# Shaping a minibinder against an archaeal HIT family protein

The target is an archaeal member of the HIT (histidine triad) family, a group of proteins known for binding and hydrolysing nucleotides. The site is a largely nonpolar surface built from loops and helices, with an arginine and a lysine offering positive charges. The binder, a 92-residue miniprotein, meets it mainly through helices 4 and 5.

Target sequence: MQDCIFCRIVKGEIPCHMVYEDRYIIAFLDINPMTEGHTLVVSKEHIESFSDTSSYIATNIAESSVKIAGALKKALKPEGFNYFINEGKVAGQLVMHLHMHVVPRYGDDDVKFEAGSKVELDEEEMKAIAERISKEI

Starting binder: GREERRKAAFKAAVARLRQDKLLRKLKKKNPKEYDEIMKAAEEFVGQPGITSESINAFANALFDKYPPKNKLISFAILKIVYSFLETYLATQ

Backbone model:
């Protein structure tokens, strides 16, 4: 059975630049950082997708990201942050193991997020979509 | 087609890795291991039918061969693996 790369980091079989660890998550620097201090918050349990995780793991990831952002503020003095999770290959998930990106932002950084074409939906379509989604919650 | 475009993209990825700061440091500090790892990477990208699963298998083989005591080697392998995963996604 082949382990995923993040599982091996969690086990200590592959090194990382760790910044935080608790019972449920490990956080370490991205080796291909978008900016100085770009940190990955990784579930210790092998879960591929954020939409499949328990509310408990999701809460731990969110709580840890707040602690990590606080530490980044003090250590590196960023002017802002981007927080995002890529879920699925189409959204850019490279390693199929749940991780959140915490990306410090600086006034002179060159990070860009490009929007695609906008989707045009009329009021009736918007209403119908909202009802369909809310019905499944 | 897609397979030819993918092969060209992987070949370009290996070329970019040779210019990577971490890989150049590995070449200076551990030239024998650098040569072995880059040869393995070139052999891998020469194979047909590369998938996320085969990239993961390639990664595990390298991490099994080079124990984590030498962090420079481990981080260099990670750079290669990430580059291949990015290339695979971009050529889906």
């Amino acid at each position: 059975m082949q382990d995923c790369i993040f599982c091996r980091i969690v086990k200590g079989e592959i090194p990382c630049h760790m910044v935080y660890e608790d019972r449920y998550i490990i956080a370490f620097l991205d080796i291909n950082p978008m900016t100085e201090g770009h940190t990955l918050v990784v579930s210790k349990e092998h879960i591929e997708s954020f939409s499949d995780t328990s509310s408990y793991i999701a809460t731990n990831i969110a709580e840890s990201s707040v602690k990590i952002a606080g530490a980044l503020k003090k250590a590196l003095k960023p002017e802002g942050f981007n927080y995002f999770i890529n879920e699925g290959k189409v959204a850019g998930q490279l390693v199929m193991h749940l991780h959140m990106h915490v990306v410090p932002r600086y006034g002179d950084d060159d990070v860009k997020f490009e929007a695609g074409s906008k989707v045009e939906l009329d009021e009736e379509e918007m209403k119908a979509i909202a009802e369909r989604i809310s019905k499944e919650i | 087609g897609r397979e030819e475009r993918r092969k060209a993209a992987f070949k370009a990825a290996v070329a970019r890795l040779r210019q990577d700061k971490l890989l150049r440091k590995l070449k200076k500090k551990n030239p024998k291991e650098y040569d072995e790892i880059m040869k393995a990477a070139e052999e891998f990208v020469g194979q047909p039918g590369i998938t996320s699963e085969s990239i993961n298998a390639f990664a595990n083989a390298l991490f099994d061969k080079y124990p984590p005591k030498n962090k420079l080697i481990s981080f260099a392998i990670l750079k290669i693996v990430y580059s291949f995963l990015e290339t695979y996604l971009a050529t889906q």

All structures and effects on binding described here come from computation, with no experimental measurement. Each round alters the template, meaning the best design so far, and its changes are carried forward only if it improves on that template.

## Helix 5 and the target loops around P15 and I31

Round 1 makes the change K79E. The binder's K79, on helix 5, lies against target I31 and hydrogen bonds to target N32. The change is predicted to be neutral, and the template stays as it is. Glutamate keeps the bond to N32 but loses the contact with I31, which suggests that neither that contact nor the positive charge is essential here.

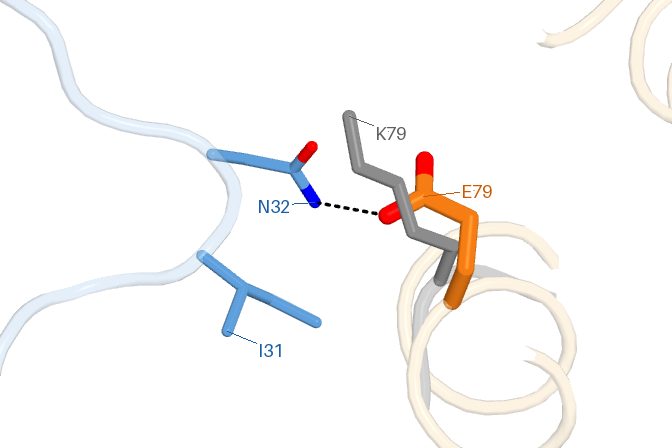
K79E beside target I31 and N32, with the old side chain in gray, the new one in orange and target residues in blue. The close-ups each come from a single predicted structure, whose polar contacts are dashed; only those that persist from model to model count as bonds in the text.

Round 2 combines D64A, K71F and F75L. On helix 4, D64 forms a salt bridge with target R8. On helix 5, K71 touches target P15, while F75 spreads across target P15, C16, H17 and I31. Together the changes are expected to hurt badly. The salt bridge disappears and L75 reaches only I31, although F71 now covers P15, C16 and H17. The relocated ring apparently cannot make up for the losses, but this round does not separate the effects.

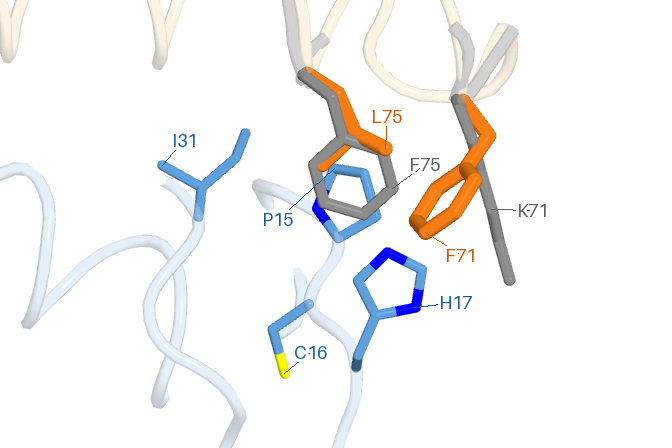
F75L and K71F with target P15, C16, H17 and I31.

Round 3 tests L78Y, at a helix 5 leucine that rests on target I14 and I31. This is predicted to be deleterious. The tyrosine keeps I31 but trades I14 for target I5 and I9, and the binder's Y82 gains a contact with target L94. A bulky ring with a polar tip may fit among these isoleucines less well than leucine does, despite its longer reach.

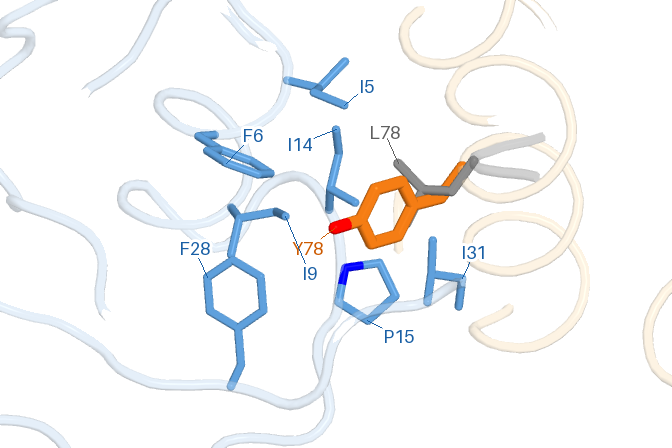
L78Y among target residues including I5, I9, I14 and I31.

## The surfaces around target K89 and R8

Round 4 introduces S52D on helix 4, where the serine hydrogen bonds to target K89. The change is predicted to be beneficial, and D52 enters the template. Aspartate sits against the lysine and forms a salt bridge with it. The likely gain comes from giving a positive side chain a negatively charged partner in place of a neutral hydroxyl.

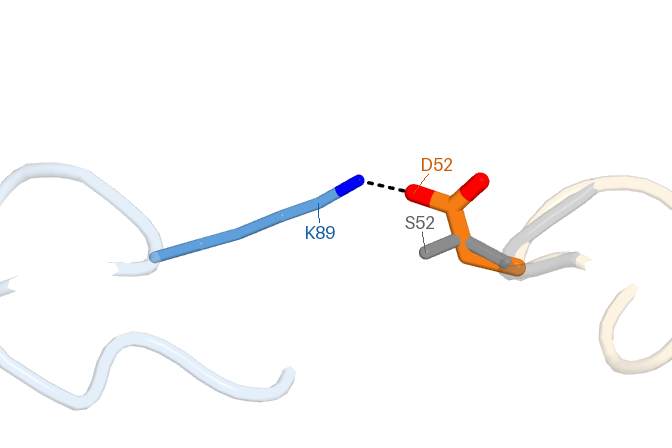
S52D next to target K89.

Round 5 brings together N56T, D64N and F75W. In the template, N56 on helix 4 only grazes target M1, D3, C4 and I5, D64 pairs with target R8, and F75 covers target P15, C16, H17 and I31. The combination is expected to hurt. T56 just brushes D3, N64 holds R8 by a hydrogen bond instead of a salt bridge, and W75 retains only H17 and I31. Either the lost charge or the altered ring contacts could be responsible, and a cost from T56 cannot be excluded.

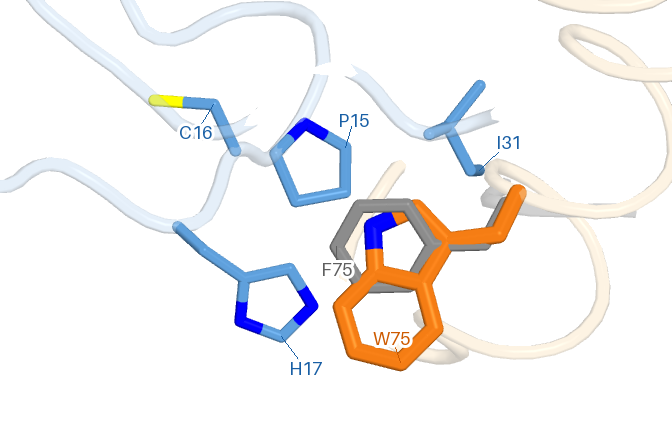
F75W with target P15, C16, H17 and I31.

Round 6 makes L89N near the end of helix 5, where the binder's leucine touches target K89, G92 and L94. The predicted effect is neutral, so leucine stays. Asparagine loses G92 but still meets K89 and L94, and it adds a hydrogen bond to the backbone of target K89. That bond may offset the loss of nonpolar surface.

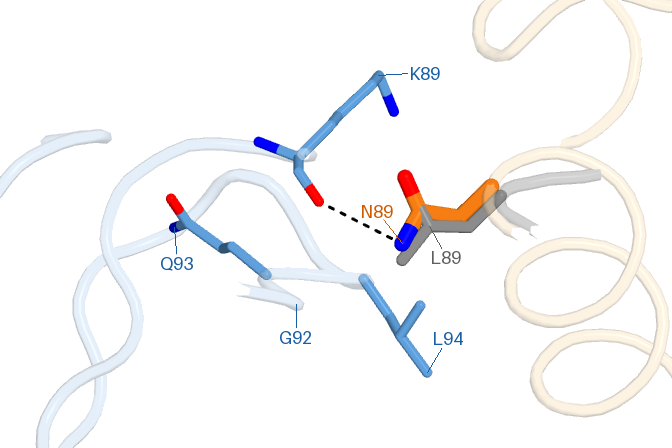
The binder's L89N near target K89, G92, Q93 and L94.

In round 7, N60Q lengthens a helix 4 side chain that hydrogen bonds to target R8 and to the backbone of target D3. The substitution is predicted to be deleterious. Glutamine makes the same bonds, so the contacts do not explain the result. One possibility is that a longer, more flexible side chain costs more to hold in position.

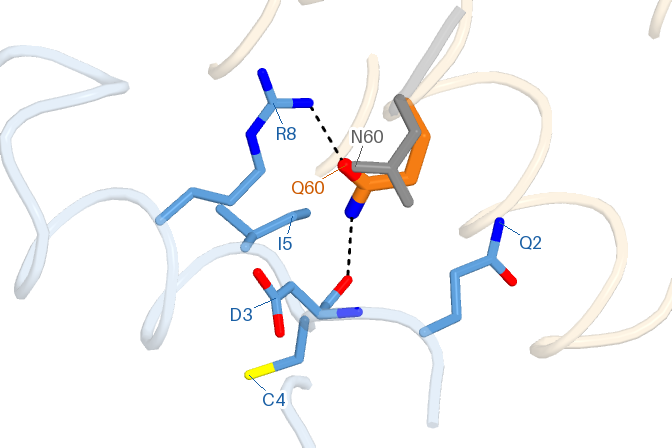
N60Q with target R8 and the stretch from Q2 to I5.

Round 8 applies D64A alone, replacing the binder's salt bridge partner for target R8. It is expected to hurt severely. Alanine makes no lasting contact with the target, which points to the charge pair as an important anchor. This loss could account for much of the result in round 2, though it does not show that the other changes there are harmless.

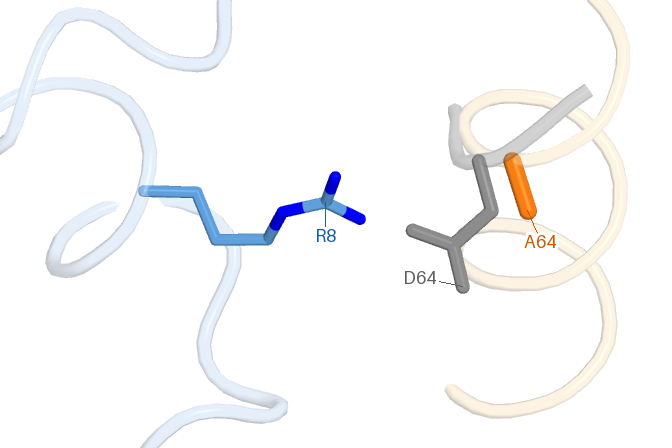
D64A opposite target R8.

Round 9 returns to the binder's L89, which lies against target K89, G92 and L94, with L89F. Here the prediction is deleterious. Phenylalanine keeps K89 and L94 and loses G92. Asparagine also loses G92 without a net penalty, so the likelier explanation is that the rigid ring fits awkwardly and has no hydrogen bond to offer in return.

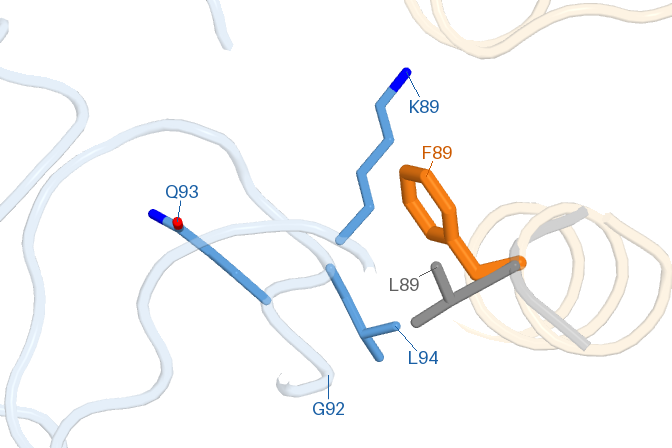
The binder's L89F beside target K89, G92, Q93 and L94.

## The target's N-terminal segment and nearby loops

Round 10 tries V81E, at a helix 5 valine that only skims target I5. The change is predicted to be strongly deleterious. Glutamate makes fuller contact with I5, but an isoleucine side chain offers nothing to a carboxylate. The penalty probably comes from drawing a charge partly out of water with no partner to receive it.

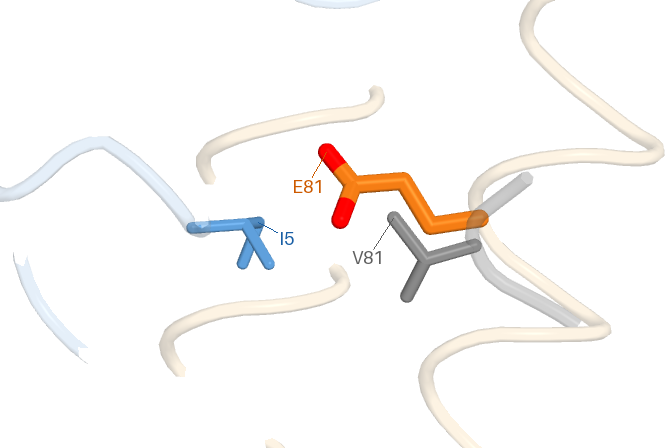
V81E next to target I5.

Round 11 joins D52S, N60Q and F75Y. The binder's D52 pairs with target K89, N60 bonds to target R8 and the D3 backbone, and F75 lies over target P15, C16, H17 and I31. This set is expected to hurt greatly. S52 falls back to a hydrogen bond with K89, while Q60 keeps its bonds and also presses on D3. Y75 preserves the ring contacts and adds a hydrogen bond to the backbone of C16. Reversing round 4 and repeating round 7 may explain the loss, so the tyrosine's own effect remains unknown.

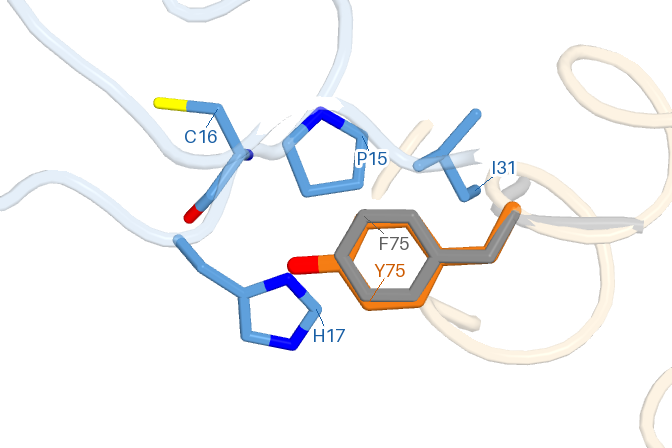
F75Y against target P15, C16, H17 and I31.

Round 12 alters helix 4 with D52S, N56D and N60E. Beforehand, D52 has its salt bridge to target K89, N56 lightly touches the target's N-terminus, and N60 links target R8 with the D3 backbone. A strongly deleterious effect is predicted. S52 offers only a hydrogen bond, D56 has no persistent contact, and E60 scarcely reaches R8. The lost polar bonds are a plausible cause, perhaps with repulsion between the new acids and target D3. An acid placed near an arginine does not necessarily form a salt bridge.

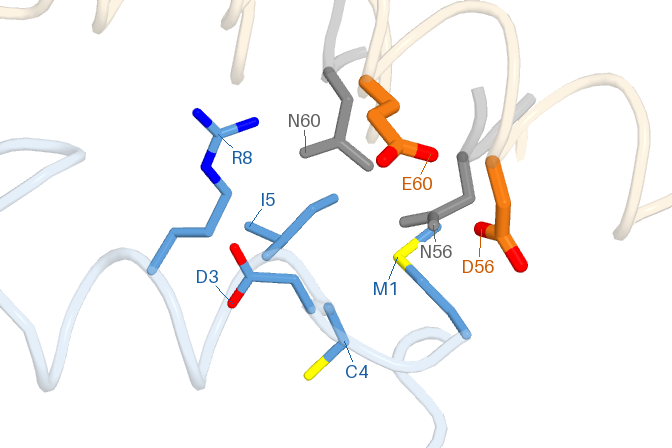
N60E and N56D with target M1, D3, C4, I5 and R8.

## Along helix 5 and the loop before it

Round 13 makes L85V, where the binder's leucine on helix 5 meets target L94. The change is expected to hurt substantially. Valine still touches L94, but the binder's L89 loses its contact with target G92. So small a shift in contacts explains the result only in part. Valine is shorter, branches at its beta carbon and is less favorable in helices, so it may loosen the fit of this end of the helix.

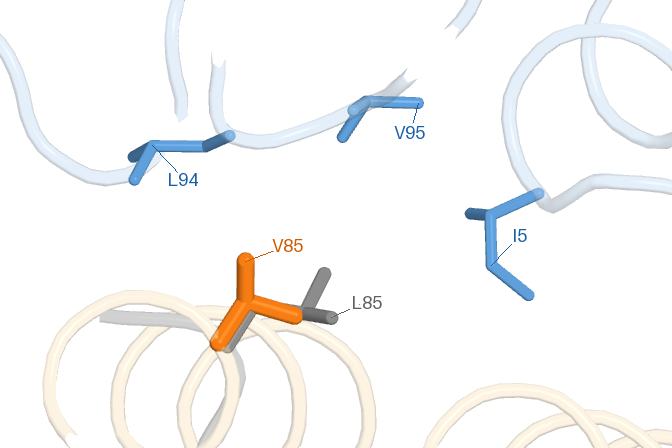
L85V with target I5, L94 and V95.

Round 14 places P68A in the loop between helices 4 and 5, where the proline leans on target E13. It is predicted to be neutral and is not kept. Alanine makes only glancing contact with target E13 and P15, suggesting that the proline's contact contributes little.

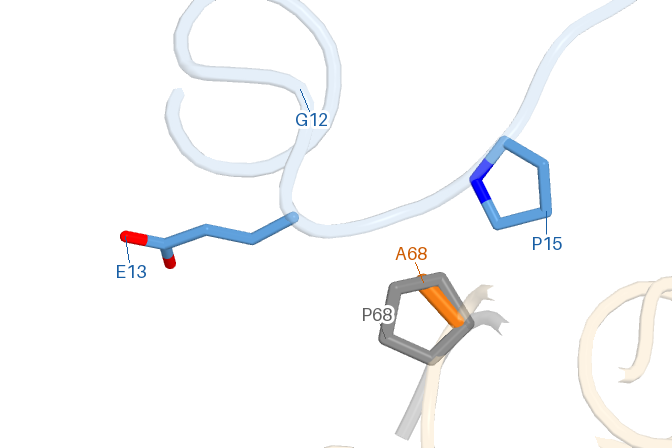
P68A near target G12, E13 and P15.

Round 15 tries V81W, again at the valine that only skims target I5. This change is expected to help, and W81 joins D52 in the template. Tryptophan settles against target I5, F6 and V95. Elsewhere, the binder's N60 gains a contact with target D3 and Y82 gains one with target N32, while P68 leaves target E13. The large ring probably fills a nonpolar space that valine cannot reach across. Read with round 10, this suggests that extra length here pays when the added surface is hydrophobic.

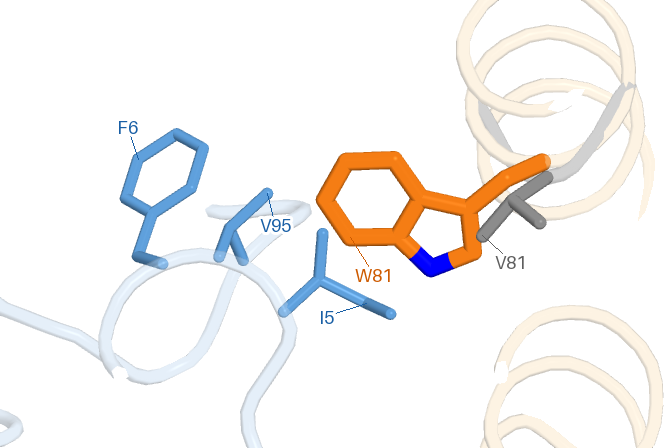
V81W with target I5, F6 and V95.

Round 16 tests F75I alone, replacing the ring that spans target P15, C16, H17 and I31. The predicted effect is deleterious. Isoleucine holds only I31, as leucine does in round 2, and the binder's Y82 loses target N32. Hydrophobicity alone seems insufficient, since covering this loop appears to take the reach and flat face of a ring.

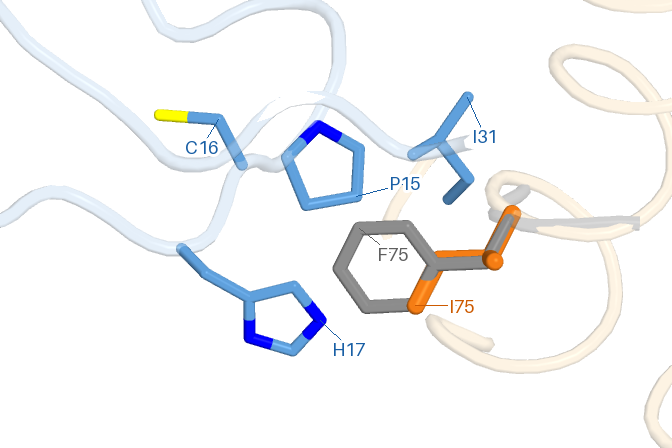
F75I beside target P15, C16, H17 and I31.

Round 17 makes T87V, at a helix 5 position with no stable contact to the target. The swap is expected neither to help nor to hurt, and threonine remains. Valine also stays clear of the target, and a side chain of similar size away from the interface presumably has little to alter.

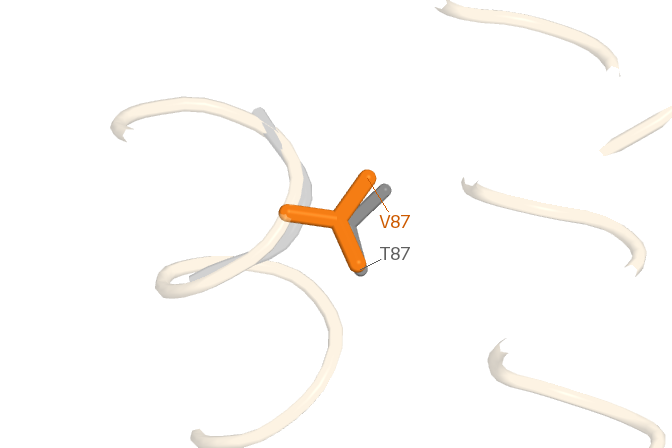
T87V, with no target residue close enough to be drawn.

Round 18 combines S83A, Y88N and L89N on helix 5. The binder's S83 has no lasting target contact, Y88 brushes target K89, and L89 touches target K89, G92 and L94. The combination is predicted to be beneficial, and all three changes are kept. Neither A83 nor N88 engages the target, and N89 touches only L94, so the contacts do not account for the gain. Alanine may steady the helix, and the asparagines may suit an exposed helix end. L89N alone is neutral on an earlier template, and no single change can take the credit.

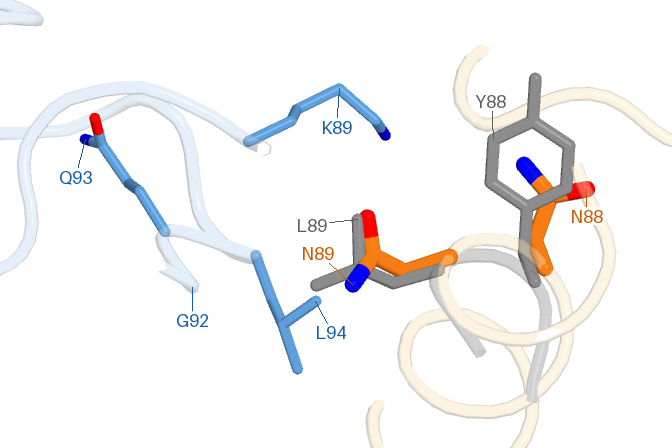
The binder's L89N and Y88N near target K89, G92, Q93 and L94.

## The interface as a whole

The best design is the product of round 18, carrying S52D, V81W, S83A, Y88N and L89N. It is predicted to be far better than the starting binder, and its interface is modelled with confidence.

Final binder: GREERRKAAFKAAVARLRQDKLLRKLKKKNPKEYDEIMKAAEEFVGQPGITDESINAFANALFDKYPPKNKLISFAILKIWYAFLETNNATQ

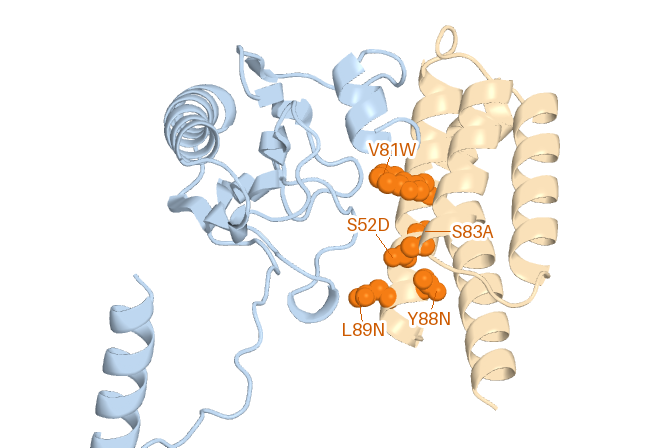
The whole final complex, with the target in pale blue, the binder in pale orange and side chains that differ from the start as orange spheres.

On helix 4, the predictions favor short polar side chains matched to their partners. Aspartate at binder position 52 pairs with target K89, aspartate at 64 pairs with target R8, and asparagine at 60 connects R8 with the backbone of target D3. The binder's F63 adds nonpolar contact with target I5 and I14, though no round tests it.

On helix 5, they favor hydrophobic side chains of particular shapes: phenylalanine at 75 over target P15, C16, H17 and I31, leucine at 78 against target I14, tryptophan at 81 against target I5, F6 and V95, and leucine at 85 against target L94. Binder positions 68, 79 and 87 tolerate the replacements tried, and 89 accepts asparagine, with a gain seen only alongside A83 and N88.

The predictions argue most strongly against alanine at binder position 64, an acid at 81 and valine at 85. They also disfavor a longer amide at 60, an aliphatic side chain at 75, tyrosine at 78 and phenylalanine at 89. The favored binder gives the target's K89 and R8 acidic partners and covers the nonpolar surface with side chains sized to fit it.